# Antibody Fv variants against ureidoglycolate hydrolase

The target is a bacterial ureidoglycolate hydrolase.

Target sequence: MKLVVRSLEQEIFKPFGRVLEPWSQEIPEVTEPGAFDFFVLFKESATSWQVGYLEQKADAFCRLECHPNTPEVFVPLKGESVIVLANTPVQQGQITAFRLDKPVVLNCGVWHGVISLDGLSEILIVENSDVIDEYFDLEKPIDVSVLG

Starting Fv, numbered sequentially along each chain: VH: EVQLQQSGPELVQPGASVKISCKTSGYDFAINTLHWVKQSHGKSLEWIGGILFGSGSTSYKQSFKDKATLTVDKSSSTAYMELNSLTSEDSAVYYCATIQTDYWGQGTLVTVSA VL: DILLTQSPAILSVSPGERVSFSCRASQSVDFYMHWFQQRINGSPRLLIEYISNLASGIPSRFSGSGSGTDFTLTINSVESEDIADYYCQQRTGRRATFGSGTKLEIK

Backbone model:
Amino acid sequence: MKLVVRSLEQEIFKPFGRVLEPWSQEIPEVTEPGAFDFFVLFKESATSWQVGYLEQKADAFCRLECHPNTPEVFVPLKGESVIVLANTPVQQGQITAFRLDKPVVLNCGVWHGVISLDGLSEILIVENSDVIDEYFDLEKPIDVSVLG
Amino acid sequence: EVQLQQSGPELVQPGASVKISCKTSGYDFAINTLHWVKQSHGKSLEWIGGILFGSGSTSYKQSFKDKATLTVDKSSSTAYMELNSLTSEDSAVYYCATIQTDYWGQGTLVTVSA
Amino acid sequence: DILLTQSPAILSVSPGERVSFSCRASQSVDFYMHWFQQRINGSPRLLIEYISNLASGIPSRFSGSGSGTDFTLTINSVESEDIADYYCQQRTGRRATFGSGTKLEIK
Repeated sequence: MKLVVRSLEQEIFKPFGRVLEPWSQEIPEVTEPGAFDFFVLFKESATSWQVGYLEQKADAFCRLECHPNTPEVFVPLKGESVIVLANTPVQQGQITAFRLDKPVVLNCGVWHGVISLDGLSEILIVENSDVIDEYFDLEKPIDVSVLG
Repeated sequence: EVQLQQSGPELVQPGASVKISCKTSGYDFAINTLHWVKQSHGKSLEWIGGILFGSGSTSYKQSFKDKATLTVDKSSSTAYMELNSLTSEDSAVYYCATIQTDYWGQGTLVTVSA
Repeated sequence: DILLTQSPAILSVSPGERVSFSCRASQSVDFYMHWFQQRINGSPRLLIEYISNLASGIPSRFSGSGSGTDFTLTINSVESEDIADYYCQQRTGRRATFGSGTKLEIK
């Protein structure tokens, strides 16, 4: 199976969440002409939240994870990464890959895995502090040999 | 057809530098690490370092940090390894490879005259 | 860095025999263990990835096993075309280490 690594474009990413950048026609929440435009890109109630710092060193992974009840924000800071995503049981090859070069938020229940292309990727994670993890073991590890 | 085509053999004097090229074609290597591997005559393979083709980010085996410099020219789809301050211990065949995808260059023989 | 020790250095067997190659890592390498074949005057080629997964085009007589620090490549019934050097390799991130190698000879 060969997975095409896609660019982060909202139209393609929409089944998995949101690319955290303003759309070309999006109206700012607050604007001060000549000074700034402020956009609210994602908004959700949470009792508590946390900010994590992911040092991703692996270039392969043997399982996917999901968070059934909470979204997860990935903010790439440094290094080159690919994020692999699925919405449904992954046994049938329903996996999509994106270059993780812009911030994203994943919907609840999206299966995901991350690889670093350059040995260390640094990603800020914003999520609920009461996150629940579920795992799916892959028959064979996913790495760049299956990406296109 | 996917190819990693390396530059030809080098005969050099001790103390000199040499720059080996590895031209890629037939595949988009942007997300691949291009590795360099040393093999002295009759001896095992020794990893030198790797460079992410798309970004130029590098990693080196500690013993080669002061010996080898890896670069990429994306416009020509070519990776380079420069070896400095050559001694007879540097005489070897040098391979470039995208090891995860199992593409290997043909090897470049470097001979440092004693 | 991780040290990979292969034993023995030379295996000499008759055609049709079962042969096993040993690779020991200086620390646990999880599933990041691979095997390569190098024929005389050739570049290396991948045989087994991630301990036990046969690479594309590799005959089913090749298999891999192991865990933690101890790994084995097996050829169930050696053929003359299998004359080569065999290397284990640990790879994670952009770093790699090759084992010392085992030469396979046919009697």

All structures and binding effects are computed rather than measured, and may be mistaken.

## Light-chain Phe31Gln

Light-chain Phe31, in CDR-L1, packs against target Phe61, Cys62 and Pro141. Changing it to glutamine is predicted to be highly detrimental to binding. The mutant cannot be placed reliably on the target, probably because a polar amide is a poor substitute for a ring on this nonpolar patch. The starting design remains the baseline.

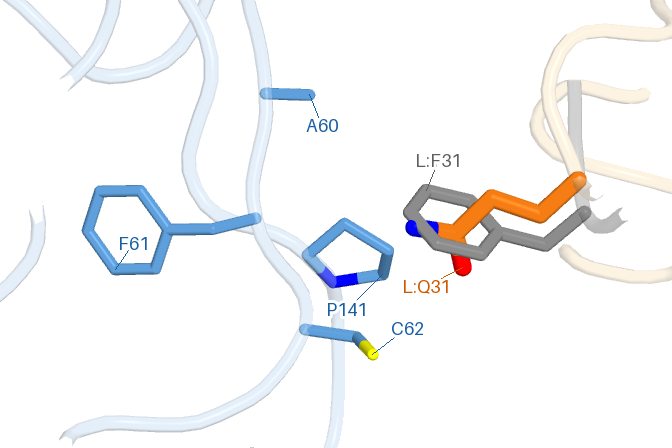
Light-chain Phe31Gln near target Phe61, Cys62 and Pro141, with the old side chain gray, the new one orange and target residues blue. Only one of the repeated predictions is pictured each time, with dashes for its possible hydrogen bonds; the text follows the consensus of the predictions, so the two can differ.

## Heavy-chain Tyr27Trp and light-chain Phe31Leu

Heavy-chain Tyr27, in CDR-H1, hydrogen-bonds to the backbone of target Leu147, while light-chain Phe31 covers the nonpolar patch. With tryptophan and leucine in their places, predicted binding is greatly weakened, and both changes are dropped. No dependable pose emerges. Losing the tyrosine hydroxyl, the phenylalanine ring or both could be responsible.

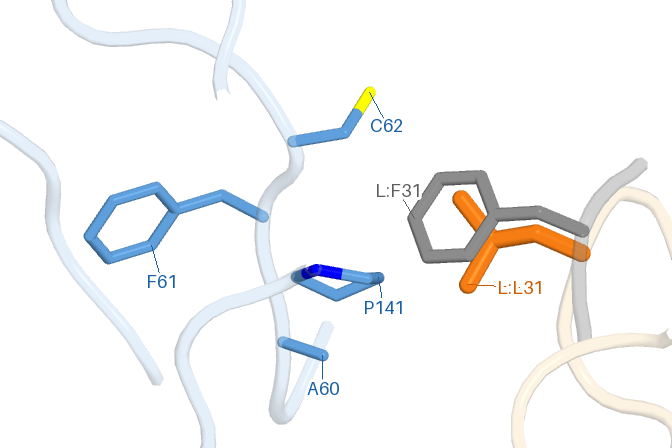
Light-chain Phe31Leu near target Phe61, Cys62 and Pro141.

## Heavy-chain Ser57Tyr and light-chain Thr92Ser

Heavy-chain Ser57 (CDR-H2) grazes target Asp118, and light-chain Thr92 (CDR-L3) grazes target Asp59. The mutant with tyrosine and serine at these positions is expected to bind far more loosely than the baseline and is discarded. Its pose is uncertain, and the faint original contacts do not explain so large a loss.

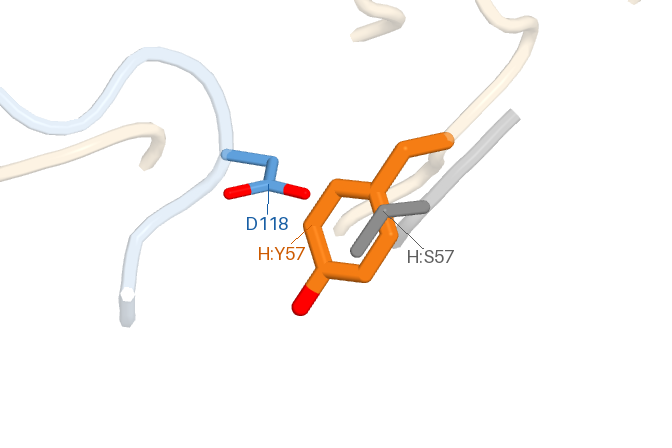
Heavy-chain Ser57Tyr near target Asp118.

## Heavy-chain Tyr27Asp and Gln100Arg

Heavy-chain Tyr27 bonds to the target Leu147 backbone, and Gln100, in CDR-H3, hydrogen-bonds to target Asp59 and packs on Val144. Together, the changes to aspartate and arginine are predicted to be roughly neutral for binding, so the baseline stands.

Asp27 forms a salt bridge with target Lys2, and Arg100 forms one with target Asp143 while packing on Val144 and Ser145. Heavy-chain Phe29 picks up target Val5, Leu117 and Leu147, but heavy-chain Ile31 and Leu52 give up some packing. Gains and losses appear to cancel.

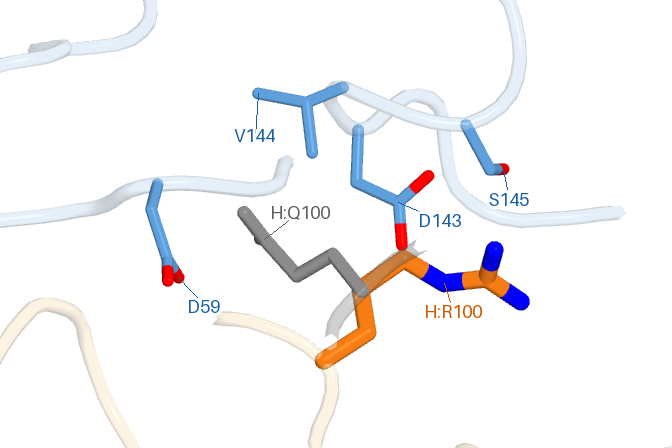
Heavy-chain Gln100Arg near target Asp59, Asp143, Val144 and Ser145.

## Heavy-chain Ile31Arg and light-chain Asn53Thr

Heavy-chain Ile31 (CDR-H1) packs against target Leu117, Val144 and Leu147, and light-chain Asn53 (CDR-L2) rests on target Lys140. Substituting arginine and threonine weakens predicted binding sharply, and neither is kept. The model finds no convincing pose. A charge among aliphatic side chains is a plausible cause, though the threonine may contribute.

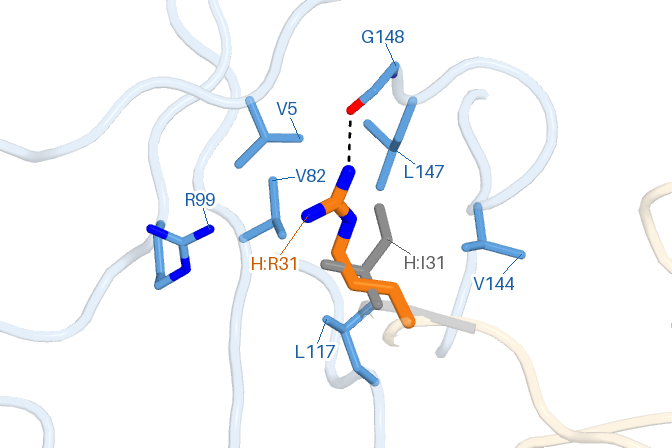
Heavy-chain Ile31Arg near target Val5, Leu117, Val144 and Leu147.

## Light-chain Asn53Phe

Light-chain Asn53 touches only target Lys140. With phenylalanine here, the Fv is predicted to bind more tightly, and this mutant becomes the baseline. Phe53 packs on both target Glu139 and Lys140. Although these residues end in charges, their hydrocarbon stems offer a surface that a broad ring probably covers better than a small amide.

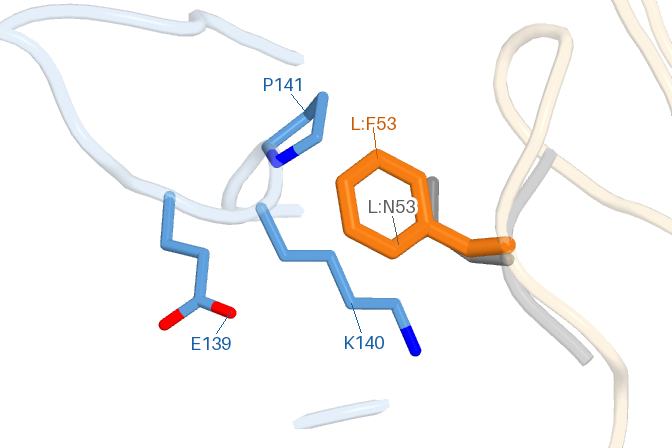
Light-chain Asn53Phe near target Glu139, Lys140 and Pro141.

## Heavy-chain Ile31Val with light-chain Phe31Leu and Tyr50Arg

In the baseline, heavy-chain Ile31 packs on target Leu117 and Leu147, and light-chain Phe31 on target Ala60, Phe61, Cys62 and Pro141. Light-chain Tyr50 (CDR-L2) lies against target Ala60, Pro141 and Asp143 and hydrogen-bonds to the last. Introducing valine, leucine and arginine, respectively, is predicted to be very damaging to binding, and the baseline is retained.

The mutant has no trustworthy pose. Removing both rings around target Pro141 may be the main cost, but the changes cannot be separated.

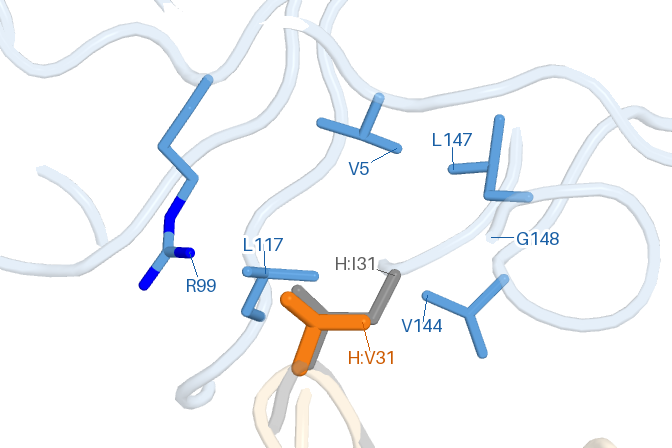
Heavy-chain Ile31Val, laid onto the earlier design's pose, near target Leu117, Val144 and Leu147.

## Heavy-chain Leu52Arg and light-chain Arg91Met

Heavy-chain Leu52 (CDR-H2) packs on target Glu80, Leu117 and Asp118, while light-chain Arg91 (CDR-L3) only brushes target Asp59. Changing them to arginine and methionine leaves predicted binding about the same, and neither is adopted.

Arg52 forms salt bridges with target Glu80 and Asp118, and heavy-chain Ser55 and Ser57 also engage Asp118. These gains may be offset by the like charge of target Arg99 close to Arg52. Met91 makes no lasting contact, heavy-chain Gln100 leaves target Val144, and light-chain Gly93 loses its backbone hydrogen bond to target Asp59.

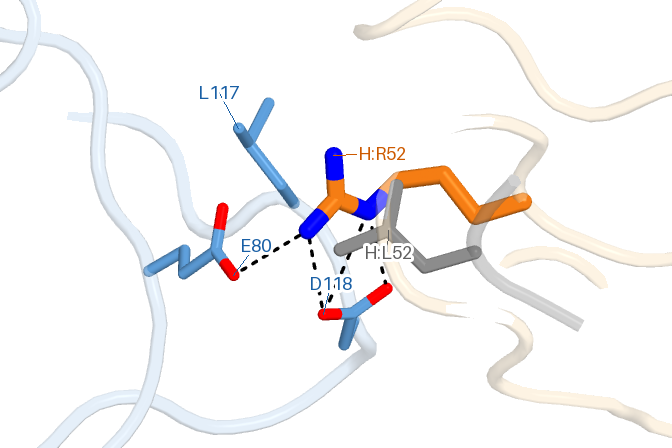
Heavy-chain Leu52Arg near target Glu80, Leu117 and Asp118.

## Light-chain Tyr50Val and Thr92Glu

Light-chain Tyr50 supplies packing around target Pro141 and a hydrogen bond to Asp143, whereas Thr92 lightly touches target Lys57 and Asp59. The valine and glutamate mutant is modelled as a much looser binder and is set aside. Its placement is unresolved. Valine lacks both ring and hydroxyl, and glutamate may repel target Asp59, so either could be at fault.

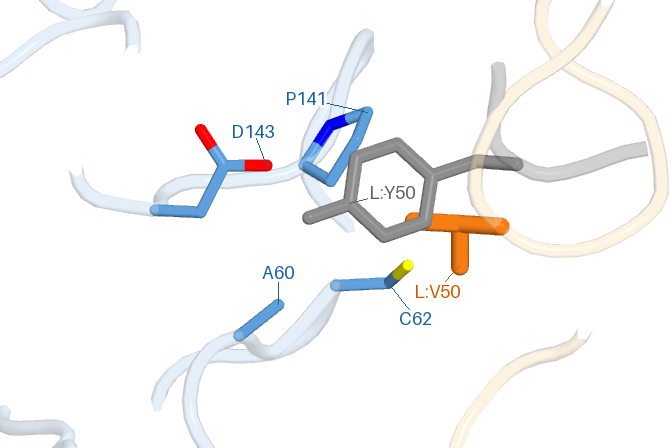
Light-chain Tyr50Val near target Ala60, Pro141 and Asp143.

## Heavy-chain Ile99Tyr and light-chain Tyr32Phe

Heavy-chain Ile99 (CDR-H3) has no persistent target contact, and light-chain Tyr32 (CDR-L1) hydrogen-bonds to the backbone of target Ala60. Changing them to tyrosine and phenylalanine is predicted to benefit binding, and both enter the baseline. Tyr99 also lacks a stable contact, while Phe32 loses the hydrogen bond and merely skims target Ala58, Asp59 and Ala60. The contacts do not account for the gain.

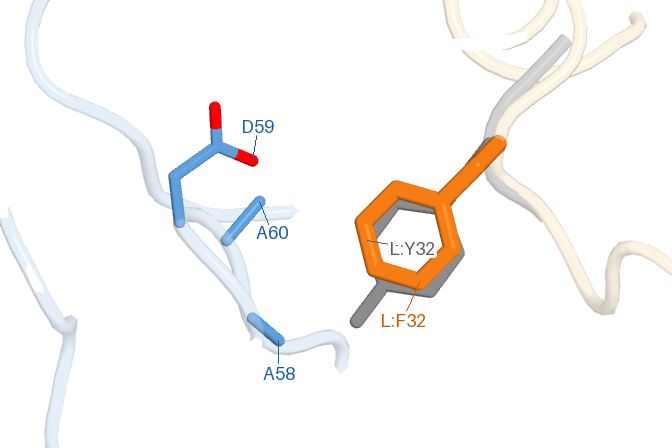
Light-chain Tyr32Phe near target Ala58, Asp59 and Ala60.

## Heavy-chain Leu52Phe and light-chain Arg94Leu

Heavy-chain Leu52 sits against target Glu80, Leu117 and Asp118. Light-chain Arg94 (CDR-L3) packs on the same Asp118 and hydrogen-bonds to its backbone. With phenylalanine and leucine in place, predicted binding improves, and both are carried forward.

Phe52 keeps the same partners, and Leu94 still packs on target Asp118 without the hydrogen bond. Light-chain framework residue Glu49 stops packing on target Lys140. Fuller nonpolar coverage of this loop may explain the result, though neither change is tested alone.

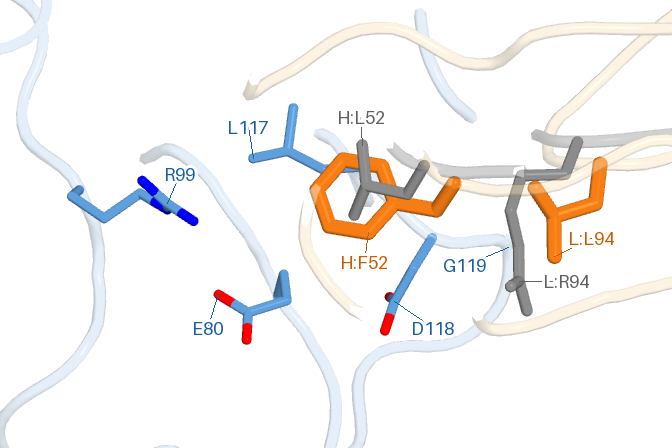
Heavy-chain Leu52Phe and light-chain Arg94Leu near target Glu80, Leu117 and Asp118.

## Heavy-chain Ile31Leu and Ser57Arg with light-chain Thr92Asn

Heavy-chain Ile31 now packs on target Leu117, Val144 and Leu147, heavy-chain Ser57 hardly reaches target Asp118, and light-chain Thr92 hydrogen-bonds to target Asp59. The mutant with leucine, arginine and asparagine, respectively, is expected to be a tighter binder and becomes the baseline.

Arg57 packs on target Asp118, forms a salt bridge with it, and hydrogen-bonds to the backbones of Asp118 and Leu120. Leu31 shifts to target Val5 and Leu117, and Asn92 bonds to the target Asp59 backbone. Light-chain Phe32 gains packing on target Ala58, and light-chain Glu49 regains it on target Lys140. The arginine network is an attractive explanation, but the credit belongs to the set.

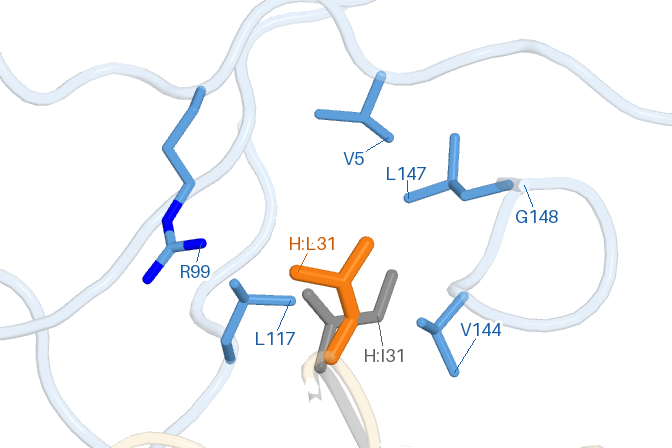
Heavy-chain Ile31Leu near target Val5, Leu117, Val144 and Leu147.

## Heavy-chain Tyr27Thr with light-chain Phe31Val and Phe53Val

Heavy-chain Tyr27 hydrogen-bonds to target Lys2 in this baseline. Light-chain Phe31 covers target Ala60 through Cys62 and Pro141, and light-chain Phe53 spans target Glu139 through Pro141. Replacing the tyrosine with threonine and both phenylalanines with valine is predicted to harm binding severely, so the baseline is kept.

Thr27 loses steady contact, Val31 only grazes target Cys62, and Val53 retains just target Lys140. Contacts made by heavy-chain Leu31 and Gln100 and light-chain Glu49 also lapse. The shorter side chains probably cannot reach the surfaces that the rings engage.

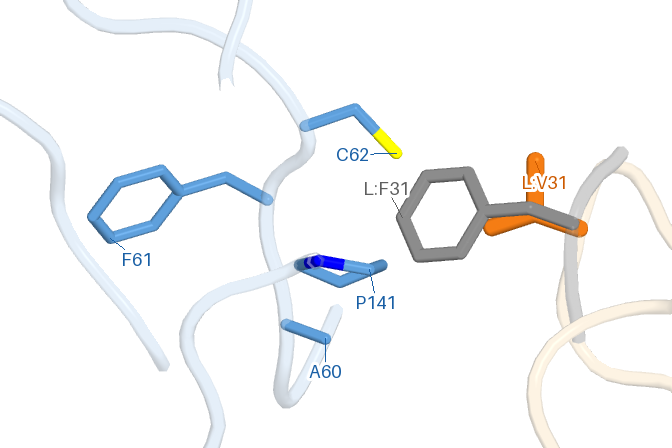
Light-chain Phe31Val near target Ala60, Phe61, Cys62 and Pro141.

## Heavy-chain Thr101Ile

Heavy-chain Thr101, in CDR-H3, packs on target Ser145. With isoleucine here, predicted binding is essentially unchanged, and threonine stays. Ile101 has no consistent target contact, and heavy-chain Gln100 loses its hydrogen bond to target Asp59, suggesting that neither interaction is decisive.

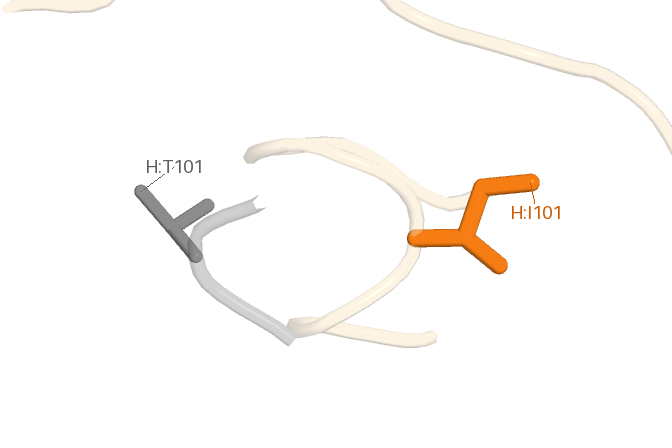
Heavy-chain Thr101Ile, with the old binder laid onto the new pose and no target residue close enough to draw.

## Resulting design and target preferences

The best design carries heavy-chain Ile31Leu, Leu52Phe, Ser57Arg and Ile99Tyr with light-chain Tyr32Phe, Asn53Phe, Thr92Asn and Arg94Leu. It is predicted to bind far better than the starting Fv, and its interface is modelled with confidence.

Final sequence: VH: EVQLQQSGPELVQPGASVKISCKTSGYDFALNTLHWVKQSHGKSLEWIGGIFFGSGRTSYKQSFKDKATLTVDKSSSTAYMELNSLTSEDSAVYYCATYQTDYWGQGTLVTVSA VL: DILLTQSPAILSVSPGERVSFSCRASQSVDFFMHWFQQRINGSPRLLIEYISFLASGIPSRFSGSGSGTDFTLTINSVESEDIADYYCQQRNGLRATFGSGTKLEIK

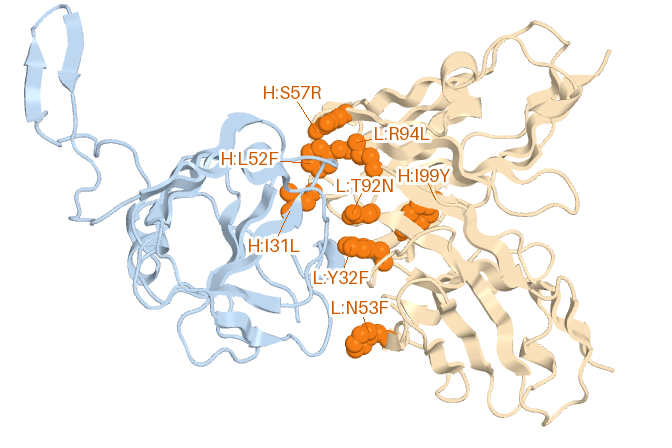
The whole final complex, with the target pale blue, the binder pale orange and side chains that differ from the start as orange spheres.

The predictions favor aromatic light-chain residues around target Ala60 to Cys62 and Glu139 to Asp143. Phe31 and Phe53 have support from single changes, while Tyr50, which adds a hydrogen bond to target Asp143, is replaced only in combinations.

Around target Leu117 and Asp118, the favored arrangement is nonpolar packing from heavy-chain Leu31 and Phe52 and light-chain Leu94, with heavy-chain Arg57 supplying a complementary charge and backbone hydrogen bonds. Target Asp59 suits neutral hydrogen-bonding partners such as light-chain Asn92. These preferences rest on grouped changes.

The predictions argue against shrinking the light-chain rings or making light-chain position 31 polar. Less certainly, they disfavor arginine at heavy-chain 31, tyrosine at heavy-chain 57 and glutamate at light-chain 92. New salt bridges bring no net predicted gain in the mutants that also lose packing and hydrogen bonds.